The target is a lipocalin-like domain-containing protein from Acetobacteraceae.

Target sequence: MKEKMIGIWRLVQVTARDPEGRIIPSEFGPTPIGTVQFDAERMMAALGDSRPPAAGETRFWVAYTGVWDFDGTVLSTRVDAAHPANRIGTDQVRQVRFEGARVVLQPPLRMVKGVVNHLELAWEKVG

Starting nanobody, numbered sequentially along the chain: QVQLQESGGGLVQAGGSLRLSCAASGHTYIIKKTGWFRQAPGKEREFVGAIRLKDGDTSYADSVKDRFTISRDNAKNTVYLEMNNLKPEDTAVYYCAAGAIGGRRVSDEEWYSYWGQGTQVTVSS

In silico complex, binder last:
Amino acid sequence: MKEKMIGIWRLVQVTARDPEGRIIPSEFGPTPIGTVQFDAERMMAALGDSRPPAAGETRFWVAYTGVWDFDGTVLSTRVDAAHPANRIGTDQVRQVRFEGARVVLQPPLRMVKGVVNHLELAWEKVG
Amino acid sequence: QVQLQESGGGLVQAGGSLRLSCAASGHTYIIKKTGWFRQAPGKEREFVGAIRLKDGDTSYADSVKDRFTISRDNAKNTVYLEMNNLKPEDTAVYYCAAGAIGGRRVSDEEWYSYWGQGTQVTVSS
């Protein structure tokens, strides 16, 4: 099962939905950018908003590395380096489904600006 | 993301038996392994045994091998520790712990991110 994840993937879409299923803006913006890479032992990901930030603000981005595991439906990473640093020492867990050439990763539900977000990140393999 | 609650601890005479339960709630689908650890007063916490949830494979510390058995009930999201032929040396607080990385050494505490609050087991002579 892990063999399906090994390689390099490009972020192609981020979809955020509210609890009623309506599409809402995500923190990654309308044109997200990112790469995730898996080898047999470790993974690394960096992703964010591709847009220039407003004056006085910083661009939204996240990154992390760690040892990973995948059972065919659940992808887990024990994070040992990250931005923001509060992810270090945590497990980052995603539900996974494959859609043709894409893999879709779904993190746990989270609150963003008072709204519960159902987030999906679609990736395409590039190497 | 995952909460663990131990139960079943108590006082038992040497030679007796006791069964501990570790009930998991929350995002239980992330759990790949469940381990039991114990800590006696004034000592470091030590590995007791673990089960990998994918295949049911179990491992035990040498000091409890052939006396303790780990089993599971997936419908209840519960793992059990059956302790037989208890000795005064088994007196400790017993913790269950869960890990989201299944492919690492089960005796190594660093691969367990979720911990119960512990249950006291006291074995009288």
């Amino acid at each position: 099962m892990k063999e399906k994840m090994i390689g390099i993937w490009r972020l192609v879409q981020v979809t955020a939905r509210d609890p009623e299923g309506r599409i809402i803006p995500s923190e990654f913006g309308p044109t997200p950018i990112g790469t995730v890479q898996f080898d047999a032992e470790r993974m690394m990901a960096a992703l964010g908003d591709s847009r220039p930030p407003a004056a006085g603000e910083t661009r939204f981005w996240v990154a992390y590395t760690g040892v990973w595991d995948f059972d065919g439906t659940v992808l887990s990473t024990r994070v040992d380096a990250a931005h923001p640093a509060n992810r270090i020492g945590t497990d980052q867990v995603r539900q996974v489904r494959f859609e043709g050439a894409r893999v879709v990763l779904q993190p746990p539900l989270r609150m963003v600006k008072g709204v519960v977000n159902h987030l999906e990140l679609a990736w395409e393999k590039v190497g | 993301q995952v909460q663990l609650q131990e139960s079943g601890g108590g006082l038992v005479q040497a030679g007796g038996s006791l069964r501990l339960s570790c009930a998991a709630s929350g995002h239980t689908y992330i759990i790949k392994k469940t381990g039991w650890f114990r800590q006696a007063p004034g000592k470091e916490r030590e590995f007791v045994g673990a089960i990998r949830l994918k295949d049911g494979d179990t491992s035990y510390a040498d000091s409890v091998k052939d006396r303790f058995t780990i089993s599971r009930d997936n419908a209840k999201n519960t793992v059990y520790l059956e302790m037989n032929n208890l000795k005064p040396e088994d007196t400790a607080v017993y913790y269950c712990a869960a890990g989201a990385i299944g492919g690492r050494r089960v005796s190594d505490e660093e691969w367990y991110s979720y911990w119960g609050q512990g249950t006291q087991v006291t074995v009288s002579s």

Every structure and every effect on binding described here is a computed prediction, not a measurement.

## Candidate 1: positions 102 and 104

The starting nanobody is the first template, the best design so far. Its CDR3 loop receives two mutations, threonine in place of Gly102 and leucine in place of Arg104. The glycine's backbone hydrogen-bonds to target Asp69, while the arginine forms a salt bridge with target Glu41 and rests against Val67.

Predicted affinity falls, and the template stays. No reliable pose emerges. Leucine cannot form the salt bridge, and threonine may restrict a backbone that needs glycine's freedom.

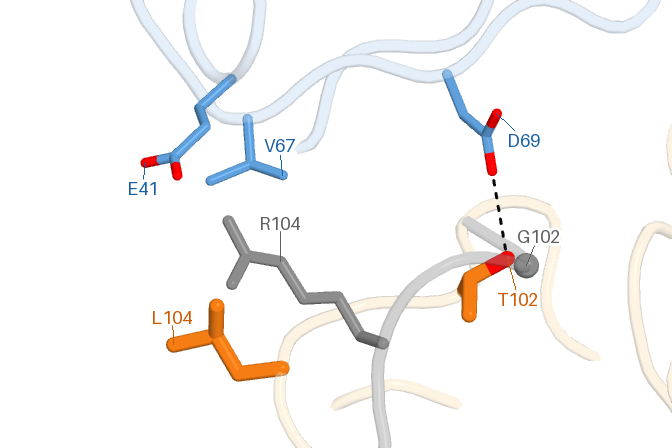
Threonine in place of Gly102 and leucine in place of Arg104, with old side chains gray, new ones orange, and target Glu41, Val67 and Asp69 blue. Only one of the repeated predictions is pictured each time, with dashes for its possible hydrogen bonds; the description keeps to bonds found in a majority of the models.

## Candidate 2: positions 32 and 102

Glutamine goes in place of Lys32, the CDR1 salt-bridge partner of target Asp71, and tyrosine in place of Gly102, which bonds to target Asp69.

The pair is predicted to impair binding and is dropped. Again the pose is uncertain, so either the lost charge or the added bulk could be responsible.

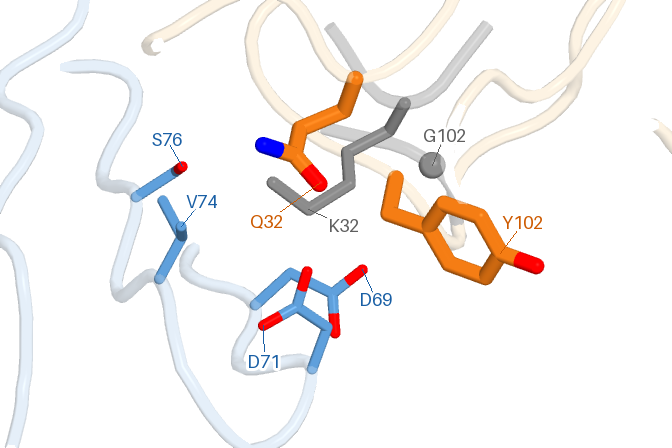
Glutamine in place of Lys32 and tyrosine in place of Gly102, with target Asp69, Asp71, Val74 and Ser76.

## Candidate 3: positions 101 and 110

This candidate has phenylalanine in place of Ile101, which lies against target Trp68, Asp69, Ser76 and Thr77. It also has arginine in place of Glu110, whose backbone hydrogen-bonds to target Arg78.

It is superior by the score and becomes the template. The ring keeps isoleucine's contacts and adds target Arg78 and Asp91, while Arg110 preserves the backbone bond. Broader packing is a plausible cause, though the charge reversal may contribute.

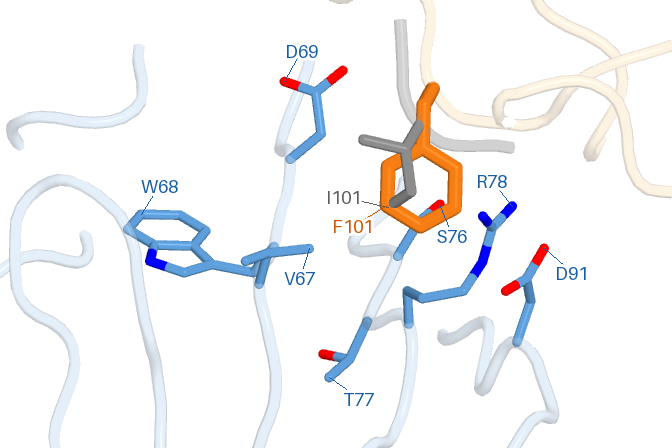
Phenylalanine in place of Ile101, with target Trp68, Asp69, Ser76, Thr77, Arg78 and Asp91.

## Candidate 4: position 101

The sole mutation is tyrosine in place of Phe101, whose ring spans the target's strands from Trp68 and Asp69 to Arg78 and Asp91.

Predicted affinity falls sharply, so phenylalanine stays. No convincing pose is found. The only addition is a hydroxyl, which suggests that the site lacks room or a hydrogen-bond partner for it.

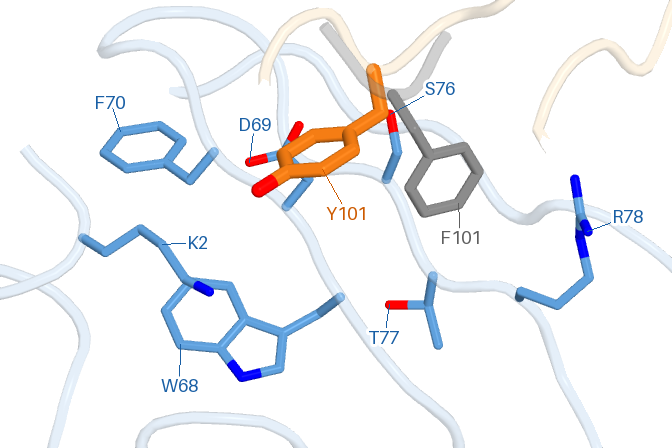
Tyrosine in place of Phe101, laid onto the earlier pose, with target Trp68, Asp69, Phe70, Ser76 and Arg78.

## Candidate 5: positions 101 and 103

Here aspartate stands in place of Phe101, on that same patch, and histidine in place of Gly103, whose backbone bonds to target Asp69.

The candidate is far inferior by the score and is discarded. It has no dependable pose. Aspartate probably gives up packing while bringing negative charge near target Asp69 and Asp91, but histidine's share is unknown.

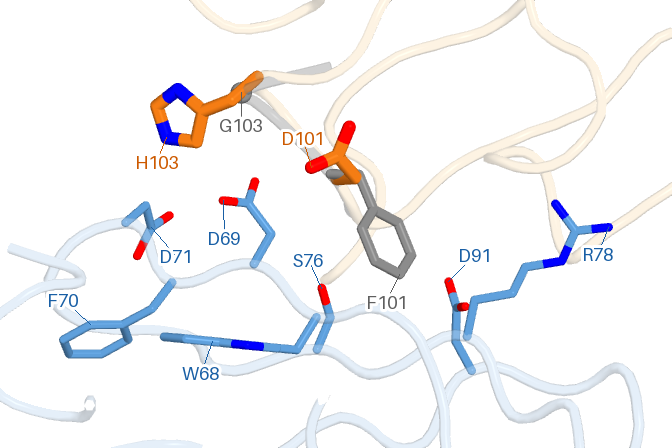
Aspartate in place of Phe101 and histidine in place of Gly103, with target Trp68, Asp69, Ser76, Arg78 and Asp91.

## Candidate 6: positions 30 and 101

Tyrosine is put in place of Ile30, which touches target Val93, and serine in place of the broadly packed Phe101.

These mutations are predicted to impair binding severely, and neither is kept. The pose is unresolved. Serine is likely too small and polar to stand in for the ring, and tyrosine may crowd Val93.

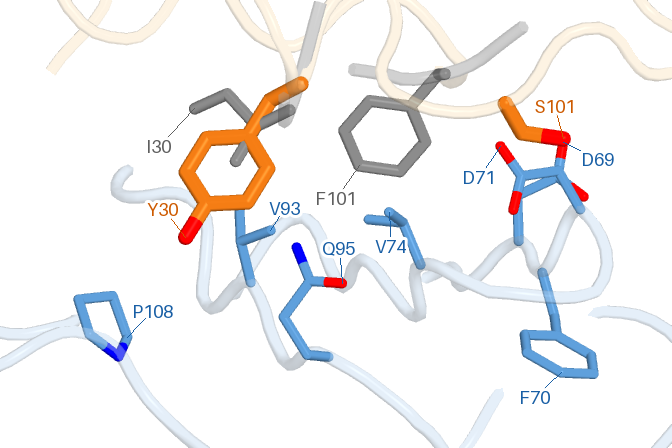
Tyrosine in place of Ile30 and serine in place of Phe101, with target Asp69, Val74, Val93 and Gln95.

## Candidate 7: positions 27 and 103

The mutations are methionine in place of His27, which only grazes target Pro108, and serine in place of Gly103, which holds target Asp69 through its backbone.

Predicted affinity rises greatly, making this the template. Methionine settles against Pro108, a natural partner for a nonpolar chain. Serine keeps the backbone bond and adds a hydroxyl bond to Asp69. Either gain could account for the result.

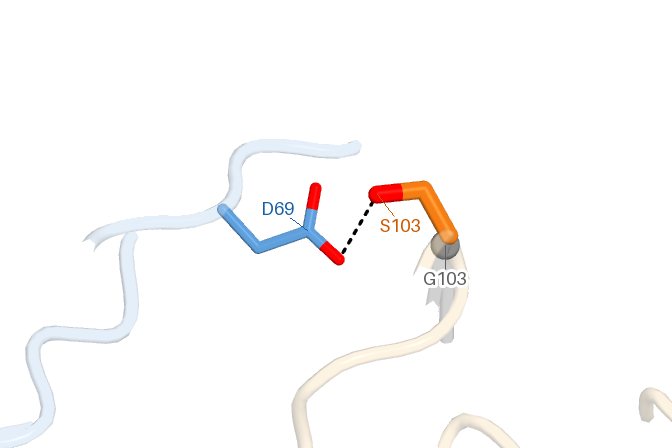
Serine in place of Gly103, with target Asp69.

## Candidate 8: position 30

Next comes alanine in place of Ile30, the neighbor of target Val93.

The mutation is predicted to improve binding and is carried forward. Alanine still reaches Val93. Elsewhere, binder Ser113 packs against target Asp91 and loses a hydrogen bond to Arg78. A smaller side chain may let the nanobody seat more comfortably.

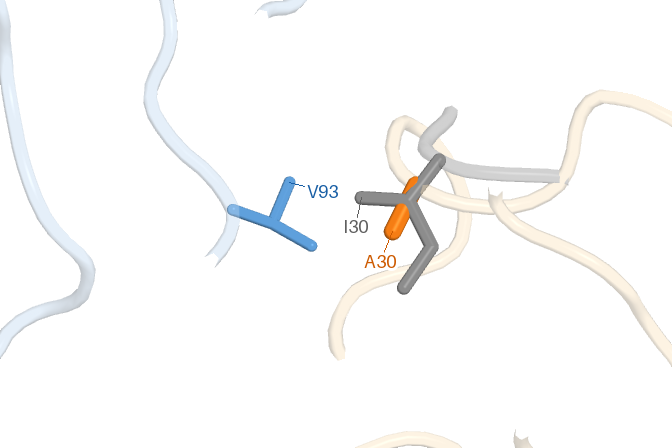
Alanine in place of Ile30, with target Val93.

## Candidate 9: positions 101 and 103

Tyrosine in place of Phe101, which covers the central patch, is combined with lysine in place of Ser103, which bonds twice to target Asp69.

By the score this is far inferior, and the template stands. Tyrosine touches only target Val67, Trp68 and Asp69, and binder Gly102 loses its backbone bond. Lysine forms a salt bridge with Asp69 but approaches the like-charged target Lys2. The new ion pair apparently cannot offset these costs.

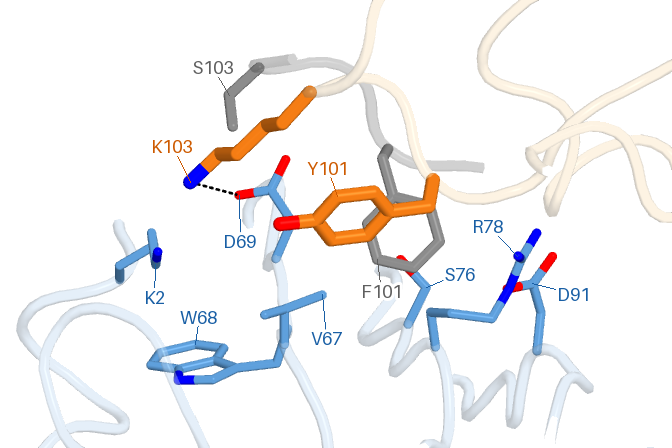
Tyrosine in place of Phe101 and lysine in place of Ser103, with target Lys2, Val67, Trp68 and Asp69.

## Candidate 10: positions 104 and 113

This candidate carries lysine in place of Arg104, the salt-bridge partner of target Glu41, and proline in place of Ser113, which touches and hydrogen-bonds to target Asp91.

Predicted affinity falls, and both mutations are dropped. Lysine finds no stable contact, and proline merely brushes target Arg78 and Asp91. Positive charge alone seems insufficient to hold Glu41, perhaps because lysine is shorter than arginine.

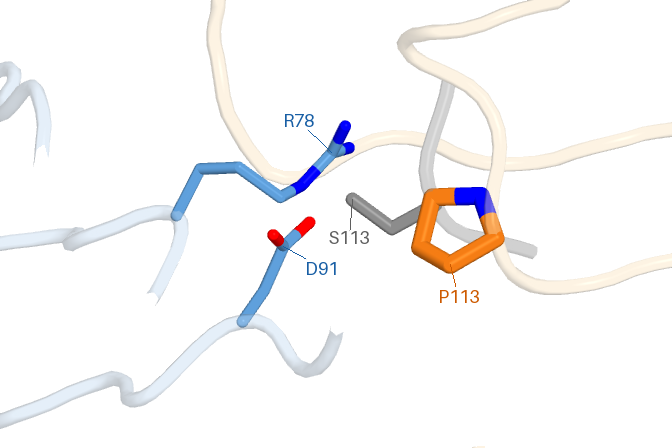
Proline in place of Ser113, with target Arg78 and Asp91.

## Candidate 11: positions 101 and 113

Leucine appears twice: in place of Phe101 on the central patch, and in place of Ser113 beside target Asp91.

The pair is predicted to improve binding and forms the new template. Leu101 covers much the same surface, exchanging target Thr77 for Val67. Leu113 gives up the hydrogen bond but lies against target Arg78, Thr90 and Asp91. Polar residues have carbon-rich portions too, and packing against these probably helps, though neither leucine is tested alone.

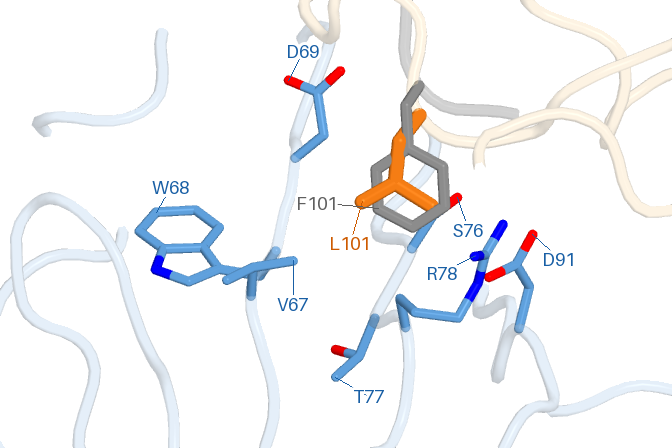
Leucine in place of Phe101, with target Val67, Trp68, Asp69, Ser76, Thr77, Arg78 and Asp91.

## Candidate 12: position 30

Valine is tried in place of Ala30, which touches target Val93.

The result is inferior by the score, so alanine remains. Valine also touches Val93, but binder Tyr29 no longer does. As with isoleucine, the extra bulk may hold CDR1 slightly away from the target.

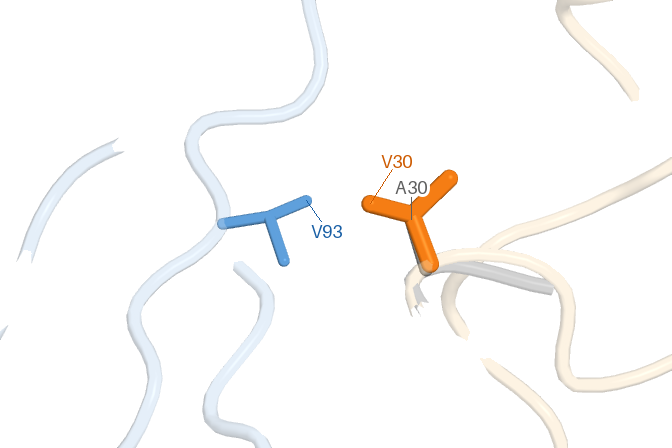
Valine in place of Ala30, with target Val93.

## Candidate 13: position 101

Isoleucine goes in place of Leu101, which contacts target Val67, Trp68, Asp69, Ser76, Arg78 and Asp91.

Predicted affinity falls steeply, and leucine is retained. Isoleucine reaches only target Ser76 and Thr77, and binder Ser103 loses its side-chain bond to Asp69. Since the two residues are isomers, shape is the likely cause: isoleucine branches closer to the backbone.

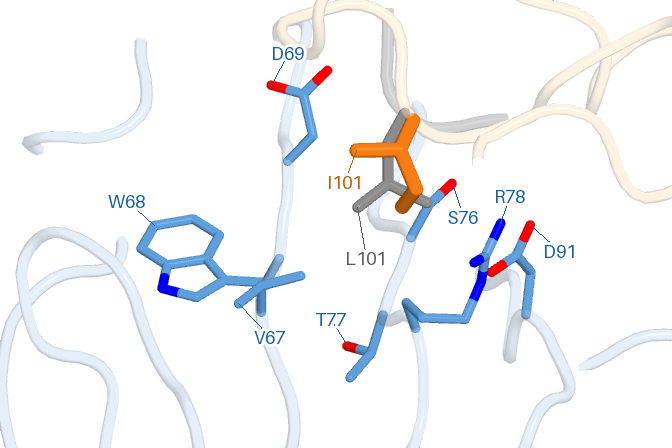
Isoleucine in place of Leu101, with target Val67, Trp68, Asp69, Ser76, Thr77, Arg78 and Asp91.

## Candidate 14: positions 29 and 101

Histidine in place of Tyr29, which lies across target Val74, Val93 and Gln95, accompanies glutamate in place of the central Leu101.

They are predicted to impair binding greatly and are set aside. No trustworthy pose results. Glutamate may be repelled by the target's nearby aspartates, and histidine offers the valines less nonpolar surface.

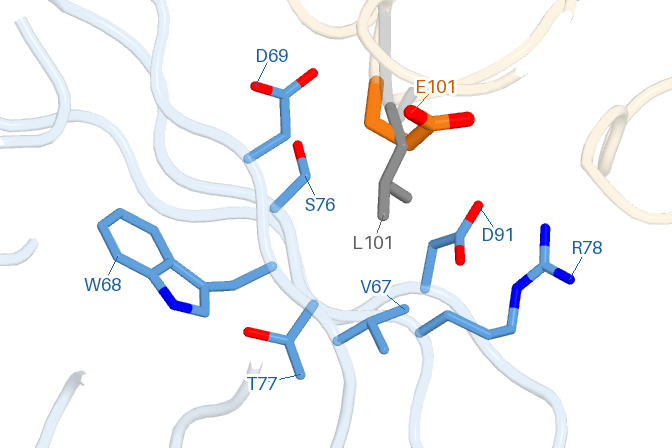
Glutamate in place of Leu101, laid onto the earlier pose, with target Val67, Asp69, Arg78 and Asp91.

## Candidate 15: position 113

The one mutation is phenylalanine in place of Leu113, which rests on target Arg78, Thr90 and Asp91.

This is far inferior by the score, leaving the template unchanged. The pose shifts, and the ring touches only Asp91. Binder Tyr29 and Ala100 lose target Val93 and Asp91, respectively. The ring is probably too large or rigid for this spot.

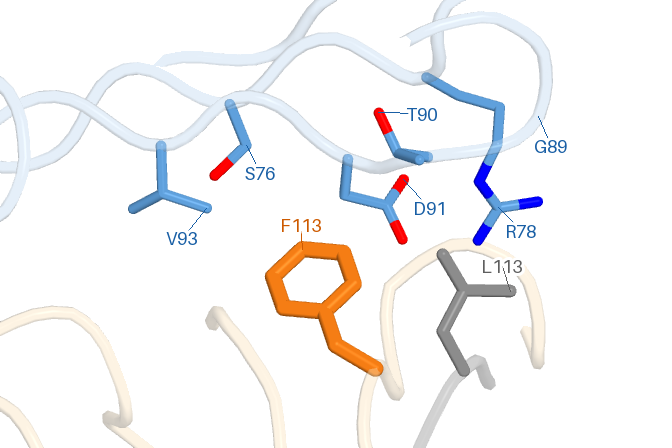
Phenylalanine in place of Leu113, with target Arg78, Thr90, Asp91 and Val93.

## Candidate 16: positions 103 and 104

Isoleucine stands in place of Ser103, the hydrogen-bond partner of target Asp69, and leucine in place of Arg104, which pairs with target Glu41 and touches Val67 near Lys2.

A large fall in predicted affinity rules the pair out. Isoleucine meets Asp69 without bonding, and leucine hardly reaches Val67. Losing both polar anchors likely outweighs any relief of repulsion from Lys2.

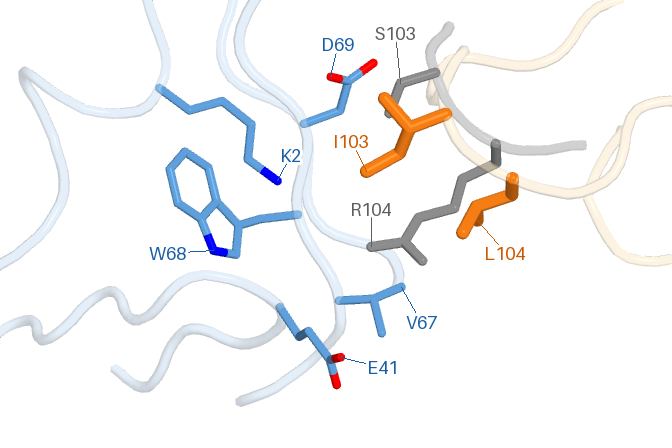
Isoleucine in place of Ser103 and leucine in place of Arg104, with target Lys2, Glu41, Val67 and Asp69.

## Candidate 17: positions 30 and 101

Two starting residues return: isoleucine in place of Ala30, beside target Val93, and isoleucine in place of Leu101, on the central patch.

The combination is predicted to impair binding markedly and is not kept. Ile30 still meets Val93, but Ile101 touches only target Asp69, Ser76 and Thr77. Binder Tyr29, Lys32 and Ser103 each lose an interaction, consistent with the poorer fit inferred for each isoleucine separately.

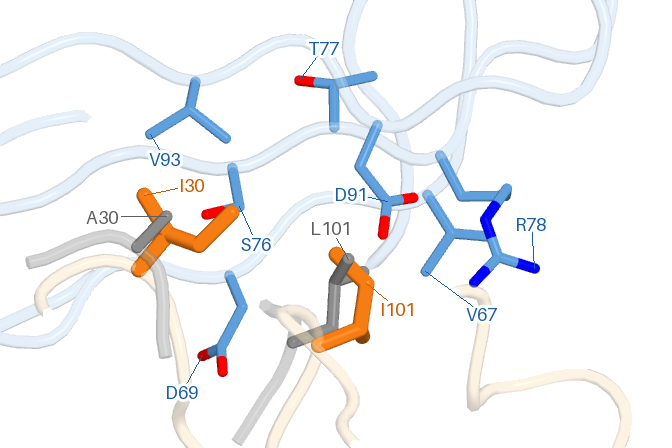
Isoleucine in place of both Ala30 and Leu101, with target Asp69, Ser76, Thr77 and Val93.

## Candidate 18: positions 103 and 113

Tyrosine goes in place of Ser103, which bonds to target Asp69, and glycine in place of Leu113, which covers target Arg78, Thr90 and Asp91.

Predicted affinity falls a long way, and the template holds. Tyrosine hydrogen-bonds to the backbone of target Trp68 but only packs against Asp69, while glycine leaves leucine's patch almost bare. Both losses probably matter.

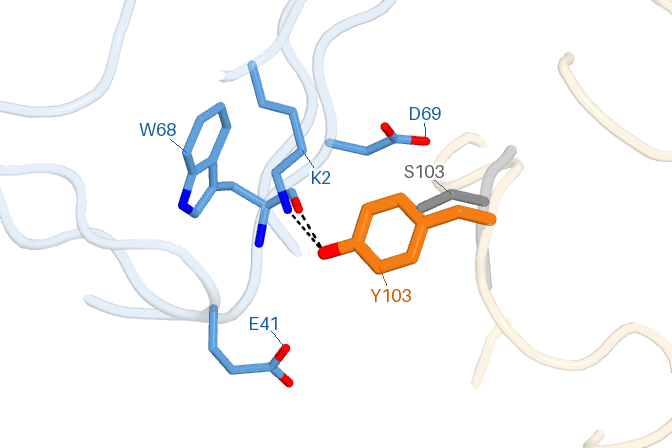
Tyrosine in place of Ser103, with target Lys2, Glu41, Trp68 and Asp69.

## What the predictions favor

Candidate 11 is the best design overall, far superior to the start by the score and with a confidently predicted interface. It carries Met27, Ala30, Leu101, Ser103, Arg110 and Leu113.

Final sequence: QVQLQESGGGLVQAGGSLRLSCAASGMTYAIKKTGWFRQAPGKEREFVGAIRLKDGDTSYADSVKDRFTISRDNAKNTVYLEMNNLKPEDTAVYYCAAGALGSRRVSDERWYLYWGQGTQVTVSS

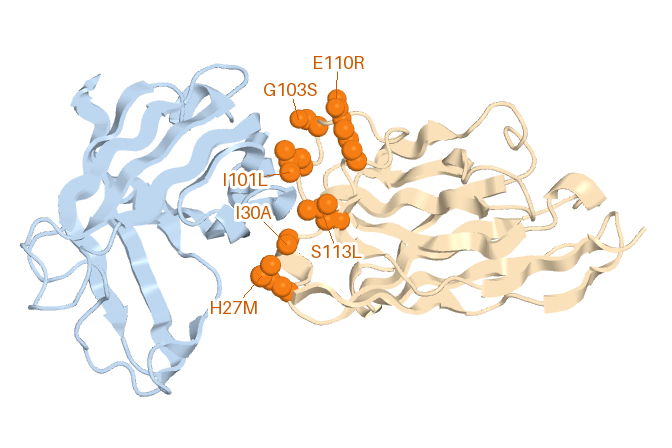
The final complex, with the target pale blue, the binder pale orange and side chains that differ from the start as orange spheres.

The predictions favor a CDR3 that packs closely across the target's strands. Binder position 101 is central and wants leucine, or alternatively phenylalanine, spanning target Trp68 to Asp91. Leucine also suits position 113, while binder Trp111, never varied, covers target Val67 and Arg78. In CDR1, the favored arrangement is Met27 against target Pro108, Tyr29 across Val74, Val93 and Gln95, and a small Ala30 beside Val93.

Polar anchors surround this packing. Binder Gly102 and Ser103 hydrogen-bond to target Asp69, and the backbones of binder Ala100 and Arg110 bond to target Ser76 and Arg78. Binder Arg104 and Lys32 form salt bridges with target Glu41 and Asp71.

The clearest things to avoid are tyrosine or isoleucine at 101, phenylalanine at 113 and branched side chains at 30. On the weaker evidence of paired mutations, the predictions also disfavor acidic or small polar residues at 101, bulk at 102 or 103, and replacing Arg104.